Substitutions in a minibinder against a ribonuclease P protein

The target surface covered in this study belonged to the protein component of ribonuclease P from Planctomycetota. It spanned helices, strands and loops, with aromatic and aliphatic side chains lying among many lysines and arginines.

Target sequence: MSDFSFDRSRRLLKKIEFDRVFARRRSAGDGMLILYACENNLPHSRIGLVVSRKAGNAVIRNRWKRCLREAFRLAQQQLPLGLDLVALPRAGATPTMPRVQQSLRSLSDRLARQLS

Starting minibinder, 84 residues: QEEELLSEEDKEFFENLLDILESMAEGDIEDYGPNATPESIEELADVVEEYIETGDSEYLSEAVSMMKEVLGMSEEEARAIYSQ

The two are predicted to dock like this:
Amino acid sequence: MSDFSFDRSRRLLKKIEFDRVFARRRSAGDGMLILYACENNLPHSRIGLVVSRKAGNAVIRNRWKRCLREAFRLAQQQLPLGLDLVALPRAGATPTMPRVQQSLRSLSDRLARQLS
Amino acid sequence: QEEELLSEEDKEFFENLLDILESMAEGDIEDYGPNATPESIEELADVVEEYIETGDSEYLSEAVSMMKEVLGMSEEEARAIYSQ
Repeated sequence: MSDFSFDRSRRLLKKIEFDRVFARRRSAGDGMLILYACENNLPHSRIGLVVSRKAGNAVIRNRWKRCLREAFRLAQQQLPLGLDLVALPRAGATPTMPRVQQSLRSLSDRLARQLS
Repeated sequence: QEEELLSEEDKEFFENLLDILESMAEGDIEDYGPNATPESIEELADVVEEYIETGDSEYLSEAVSMMKEVLGMSEEEARAIYSQ
């Protein structure tokens, strides 16, 4: 069961879901990302992506989106459980899988401690 | 006499809010409120941007009102965005 489709059950797509996370106003950031988090009541974490024009042109933004989705998929077993996450790229950062995955993991751990 | 109206933390928060609004307008965030259209979302973003630039509390008040009307946020949710 290591491969389940990364689908809507692991993504935040609806406005109300983003509202909950943003209204919690708990964040952590590094040179790659800023991450917002809110508790959910699920046995897993979910991620919403906010990749704006500040992150680059359409090609770069699509690369960010793919990179963030893949980093989340690969890190799910290692992420804290029960968090809804919203990830925003830092302006000027370049999306590479090793860095994005490391940022996602370390920022999530930090946020889990803040929320616990 | 010269006081910073927005803290750096508040400025960053509202800049990230602009990014969320852009994602809504581009269709990356679904199931908006009943009055949320690309046009109304862009209007809200313009008001938030003016608040960031000026620190004028009237723009903040307008942005909070629009979050309730356009995005369907509750008063409690909109106030949480205000950070106090």

Every structure and effect reported here came from computer prediction, not measurement. Each round altered the best design so far, called the baseline, and substitutions always refer to the binder.

1. F13I and D19E in helix 1 were combined with E30F in a loop. The starting design could not be placed reliably on the target, so the old residues had no assignable contacts. Relative to this baseline, the variant was predicted to bind worse. Its placement was also uncertain, leaving the loss unexplained.

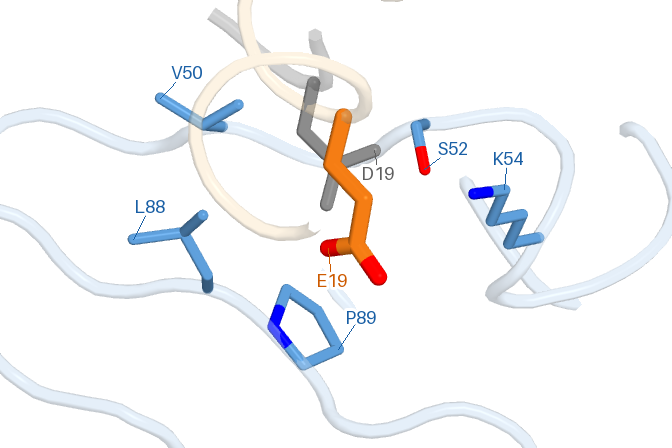
Binder D19E with target V50, S52, K54, L88 and P89, showing the old side chain in gray, the new one in orange and target residues in blue. The close-ups each come from a single predicted structure, whose polar contacts are dashed; the text goes by what most predictions agree on, which may be fewer bonds.

2. F13R and E15Y in helix 1 accompanied A80W in helix 4, again at positions without known partners. Together they made for a worse binder in the prediction. No dependable binding arrangement emerged to suggest why.

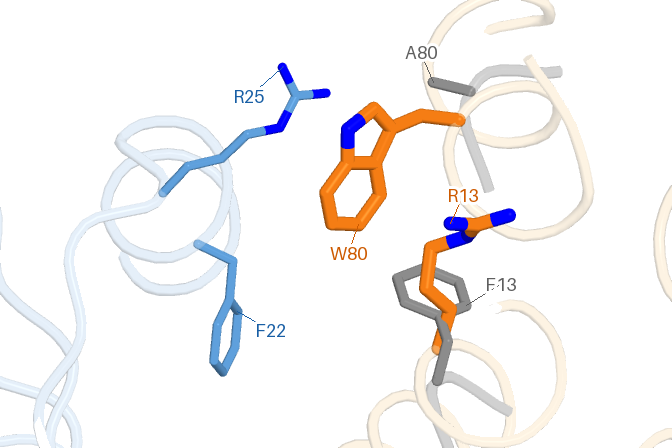
F13R and A80W with target F22 and R25, the old binder overlaid on the new pose.

3. I29E, E30D and M73H changed loop residues whose contacts were likewise undefined. The set was computed to destabilize binding. The binder's position remained unresolved, and the starting design stayed the baseline.

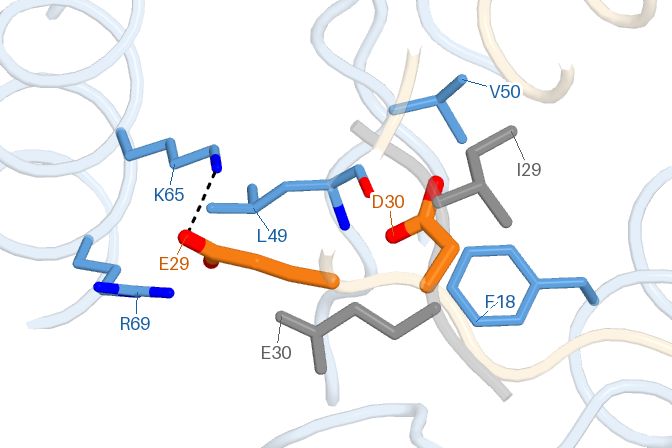
I29E and E30D with target F18, L49, V50, K65 and R69, the old binder overlaid on the new pose.

4. L17Y replaced a helix 1 leucine that had no established partner. The verdict was a large predicted gain. The binder now took a definite position, with Y17 lying against target F22 and hydrogen bonding to target D19. Tyrosine probably suited this spot because its ring could meet an aromatic neighbor while its hydroxyl reached a carboxylate, which leucine cannot do. L17Y was carried forward.

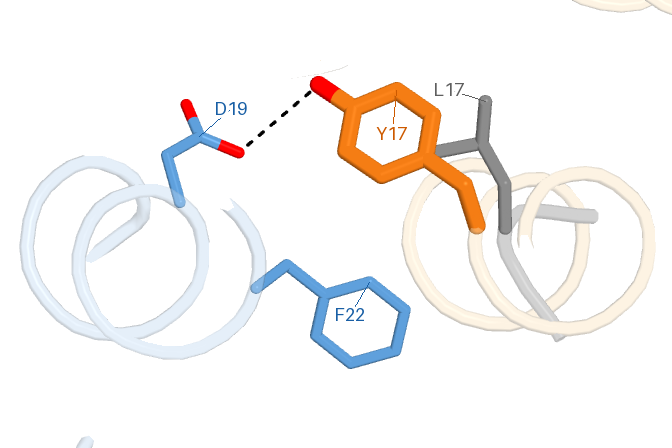
L17Y with target D19 and F22.

5. G27D and I29N altered the loop after helix 1. Binder G27 had no persistent contact, whereas I29 rested against target K14, K15 and F18. Compared with the baseline, the pair was expected to bind far worse. The binder could no longer be placed reliably. Losing a nonpolar contact or glycine's flexibility might have been responsible.

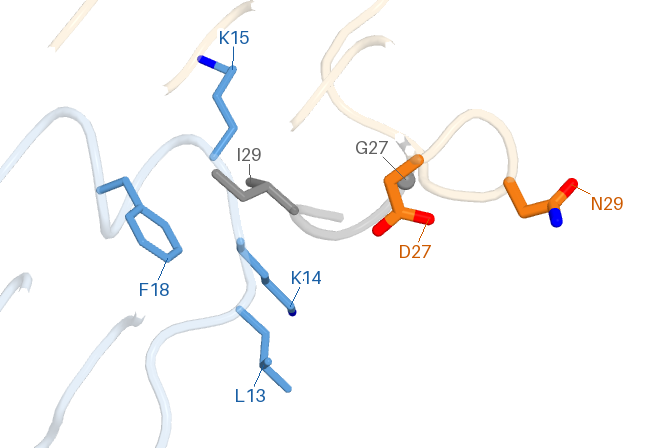
I29N and G27D with target L13, K14, K15 and F18, the variant overlaid on the earlier design's pose.

6. I20A shortened a helix 1 side chain that touched target F22 and V50, while I29N again replaced the isoleucine beside target K14, K15 and F18. The result was a much poorer predicted binder. Its placement was uncertain, and this round alone could not divide the effect between the substitutions.

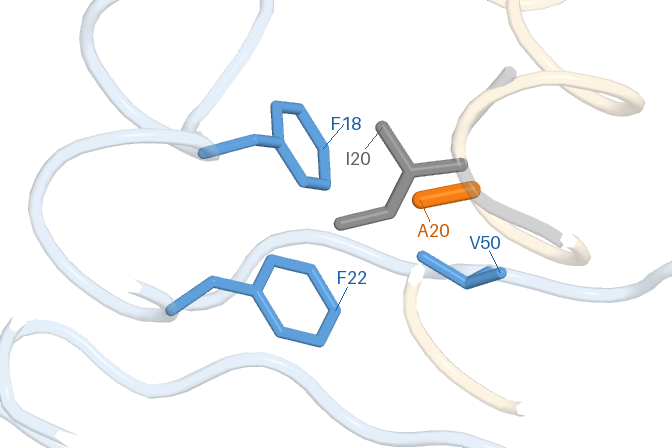
I20A with target F18, F22 and V50.

7. M73W enlarged a loop residue that only grazed target K15 and D19. The change was modelled as destabilizing for binding. W73 lay against target D19 and hydrogen bonded to it, but binder I81 lost contact with target A23, and binder S83 lost its backbone hydrogen bond to target R25. The bulky indole may have gained its local contacts by displacing the binder's C-terminal end.

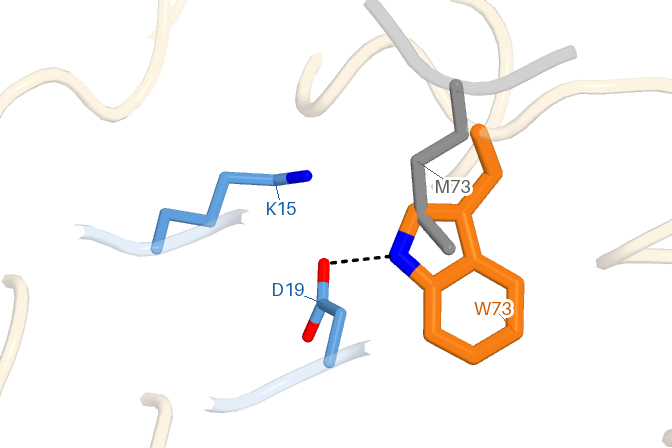
M73W with target K15 and D19.

8. I29N was tested alone, replacing the side chain that met target K14, K15 and F18. The calculation returned a large loss. Once more the binder had no dependable position, so this substitution was sufficient to reproduce the behavior of rounds 5 and 6. In this baseline, the loop apparently relied on nonpolar contact with the target's phenylalanine ring and lysine stems, which a small amide would supply poorly.

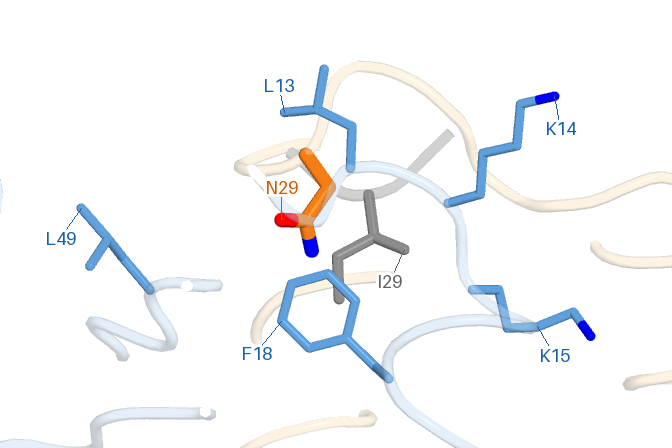
I29N with target L13, K14, K15, F18 and L49.

9. F14M and I20A were paired in helix 1, where F14 brushed target R25 and I20 touched target F22 and V50. Relative to the baseline, the variant was predicted to bind better. M14 had no lasting contact, while A20 kept both of isoleucine's partners. Binder M73 settled against target K15, and the backbone of binder A80 bonded to target R25, although binder N16, D19 and L71 each lost a contact. A smaller residue at position 20 may have let the helix sit differently, but neither substitution was isolated. Both entered the baseline.

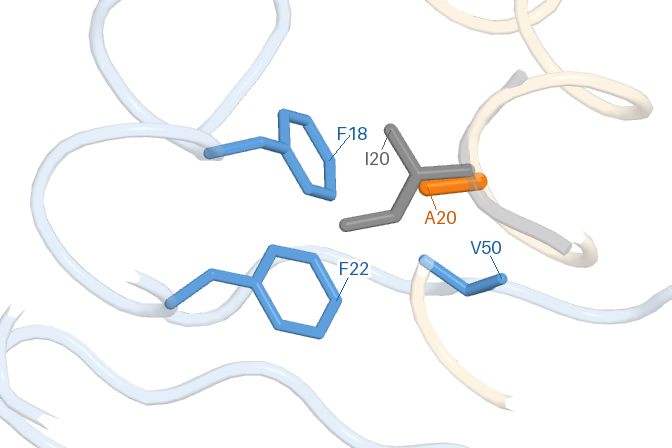
I20A with target F18, F22 and V50.

10. I29N was combined with S65E in helix 3 and A78V in helix 4. Of the old residues, only I29 consistently touched the target, at K14, K15 and F18. The combination made for a far worse binder in the model. N29 hydrogen bonded to the backbone of target L13, while E65 and V78 found no regular partners. Binder S23 and M24 gained contacts with target V50 and F18, respectively, but binder E22 lost its hold on target S52 and R53. The new interactions apparently did not repay the losses.

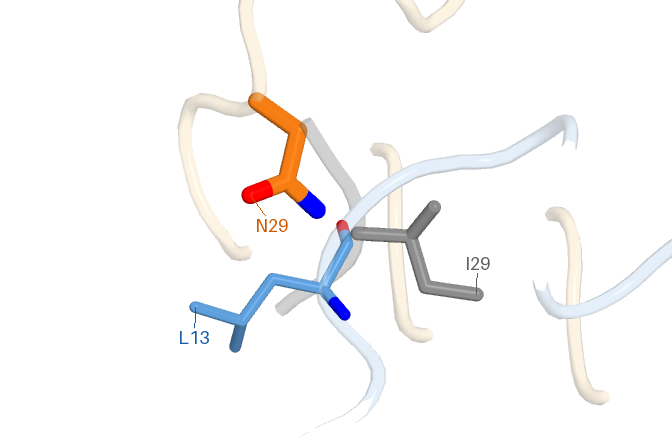
I29N with target L13, the old binder overlaid on the new pose.

11. I29V, M73E and I81L were made together. Binder I29 had touched target K14, K15 and F18, M73 had touched target K15, and the I81 backbone had bonded to target R25. The set was computed to be strongly destabilizing for binding. V29 and L81 preserved those contacts. E73 formed a salt bridge with target K15 but also approached target D19, so repulsion between carboxylates was a plausible cost. Helix 1 also lost contacts with target S52 and R53, and no single cause could be assigned.

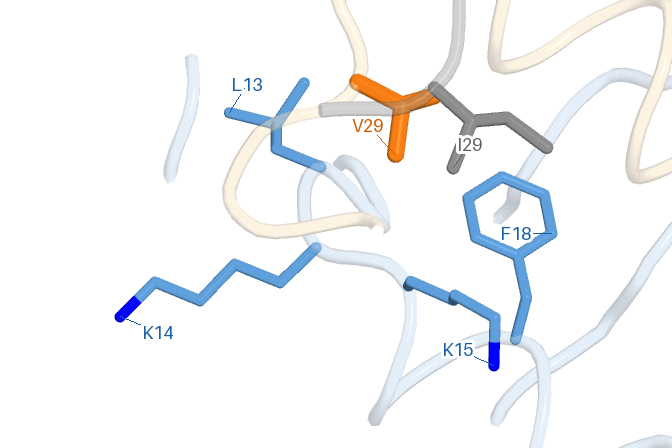
I29V with target L13, K14, K15 and F18.

12. I29N was tested alone on the baseline from round 9, where I29 still lay against target K14, K15 and F18. The verdict was a large predicted loss. N29 only skimmed target L13. Binder E15 gained a salt bridge with target K54, but binder D19 and E22 lost interactions around target S52 and R53. This baseline, too, seemed to depend on the isoleucine as a nonpolar anchor.

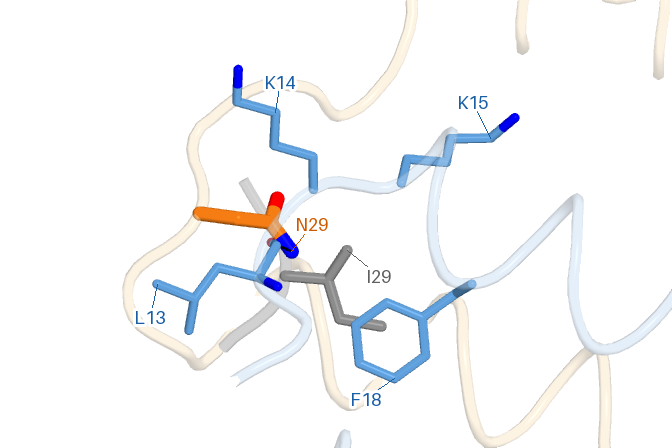
I29N with target L13, K14, K15 and F18.

13. F13M changed a helix 1 residue lying against target F22, R25 and Y36, and Y32W changed a loop residue resting on target K15. Predicted binding was about the same as for the baseline, which was retained. M13 kept the same partners, suggesting that a flexible nonpolar chain could stand in for the ring. W32 made only glancing contact with target K15, and binder D31 and Q84 lost their packing against target K14 and R25, respectively, with little apparent net cost.

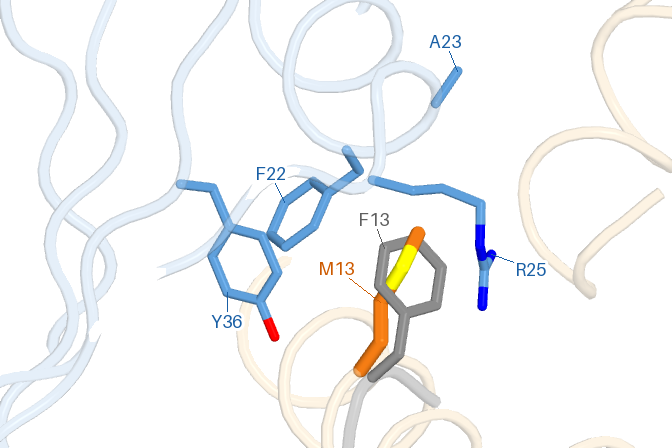
F13M with target F22, A23, R25 and Y36.

14. G27D and I29N were joined by L71F in helix 3. Binder G27 had no regular partner, I29 touched target K14, K15 and F18, and L71 touched target K15. Together they made for a far better predicted binder. Neither D27 nor N29 held a steady contact, and F71 remained against target K15. Binder M24 now met target F18, the binder D31 backbone bonded to target K14, and binder Y32 formed a backbone-to-backbone hydrogen bond with target K15. Some contacts with target S52 and R53 were lost. The loop had probably found another way to attach, making isoleucine dispensable. L71F could not take sole credit, since round 5 had tested the other two substitutions on a different baseline. All three were carried forward.

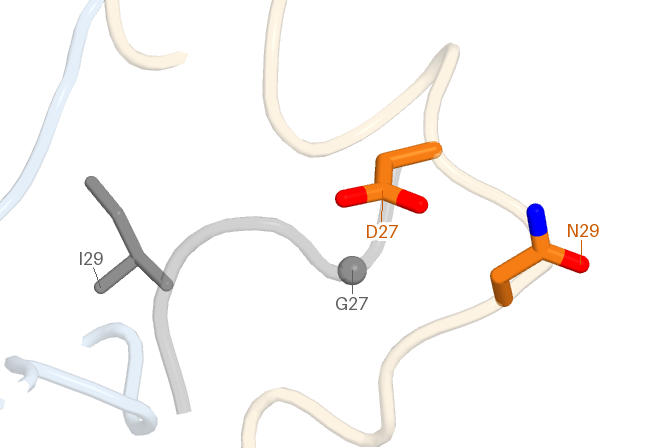
I29N and G27D, the old binder overlaid on the new pose, with no target residue near enough to draw.

15. E26Y replaced a helix 1 glutamate that formed a salt bridge with target R53. The substitution was predicted to destabilize binding severely. Y26 scarcely reached that arginine, and the backbone hydrogen bonds from binder D31 and Y32 to target K14 and K15 disappeared. The charge pair had probably held the end of the helix in a position that also supported the following loop.

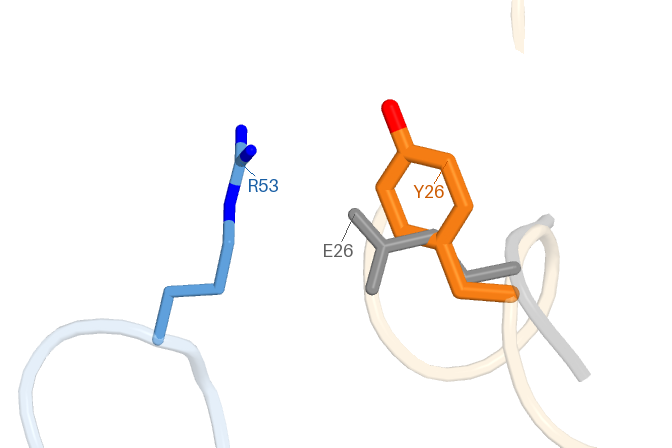
E26Y with target R53.

16. Y32D was paired with I81V. Binder Y32 had rested on target K14 and bonded to the K15 backbone, while I81 had touched target D19, F22 and A23 and bonded through its backbone to target R25. The calculation gave a large loss. D32 had no lasting contact, and V81 kept only the backbone bond. Binder D31 and A36 lost their holds on target K14 and K15, although binder L21 and S83 gained contacts. Both smaller side chains probably covered the target less well, but their effects were not separated.

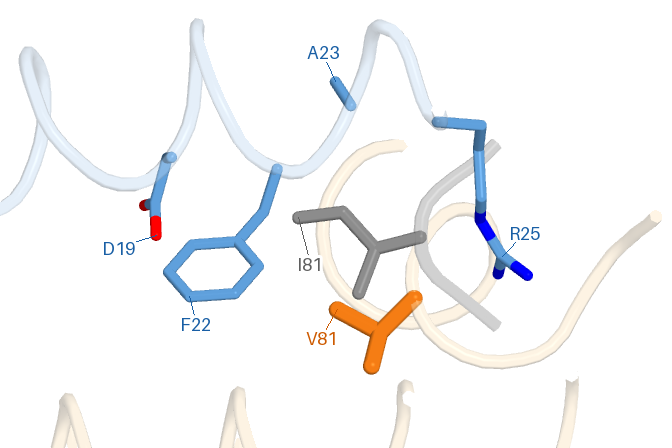
I81V with target D19, F22, A23 and R25.

The best design came from round 14. It carried F14M, L17Y, I20A, G27D, I29N and L71F, had a confidently modelled interface, and was predicted to bind far better than the start.

Final sequence: QEEELLSEEDKEFMENYLDALESMAEDDNEDYGPNATPESIEELADVVEEYIETGDSEYLSEAVSMMKEVFGMSEEEARAIYSQ

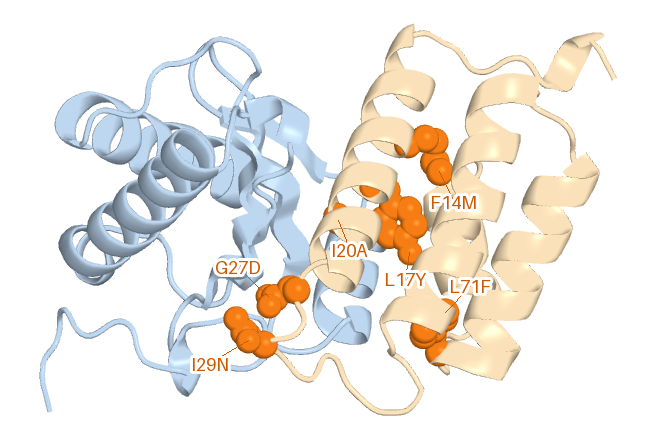
The final complex, with the target in pale blue, the binder in pale orange and side chains that differ from the start as orange spheres.

Overall, the predictions favored nonpolar cover around target F22, supplied by binder F13, Y17, A20 and I81. Tyrosine at position 17, which also bonded to target D19, had the clearest support. In paired substitutions, alanine sufficed at position 20 and methionine appeared acceptable at 13. Around this center, the favored design set acidic residues against basic ones: binder E26 against target R53 and, with less direct evidence, binder D10, E12, D19, D31 and E77 against target R25, R90, K54, K14 and R20, respectively.

At target K14, K15 and F18, the predictions favored either a nonpolar anchor at binder position 29 or backbone bonds from binder D31 and Y32 together with packing by M24 and F71. They disfavored asparagine at 29 without that alternative support, tyrosine in place of the charge at 26, and tryptophan at 73. Less certainly, they also argued against glutamate at 73 and against shrinking positions 32 and 81 together.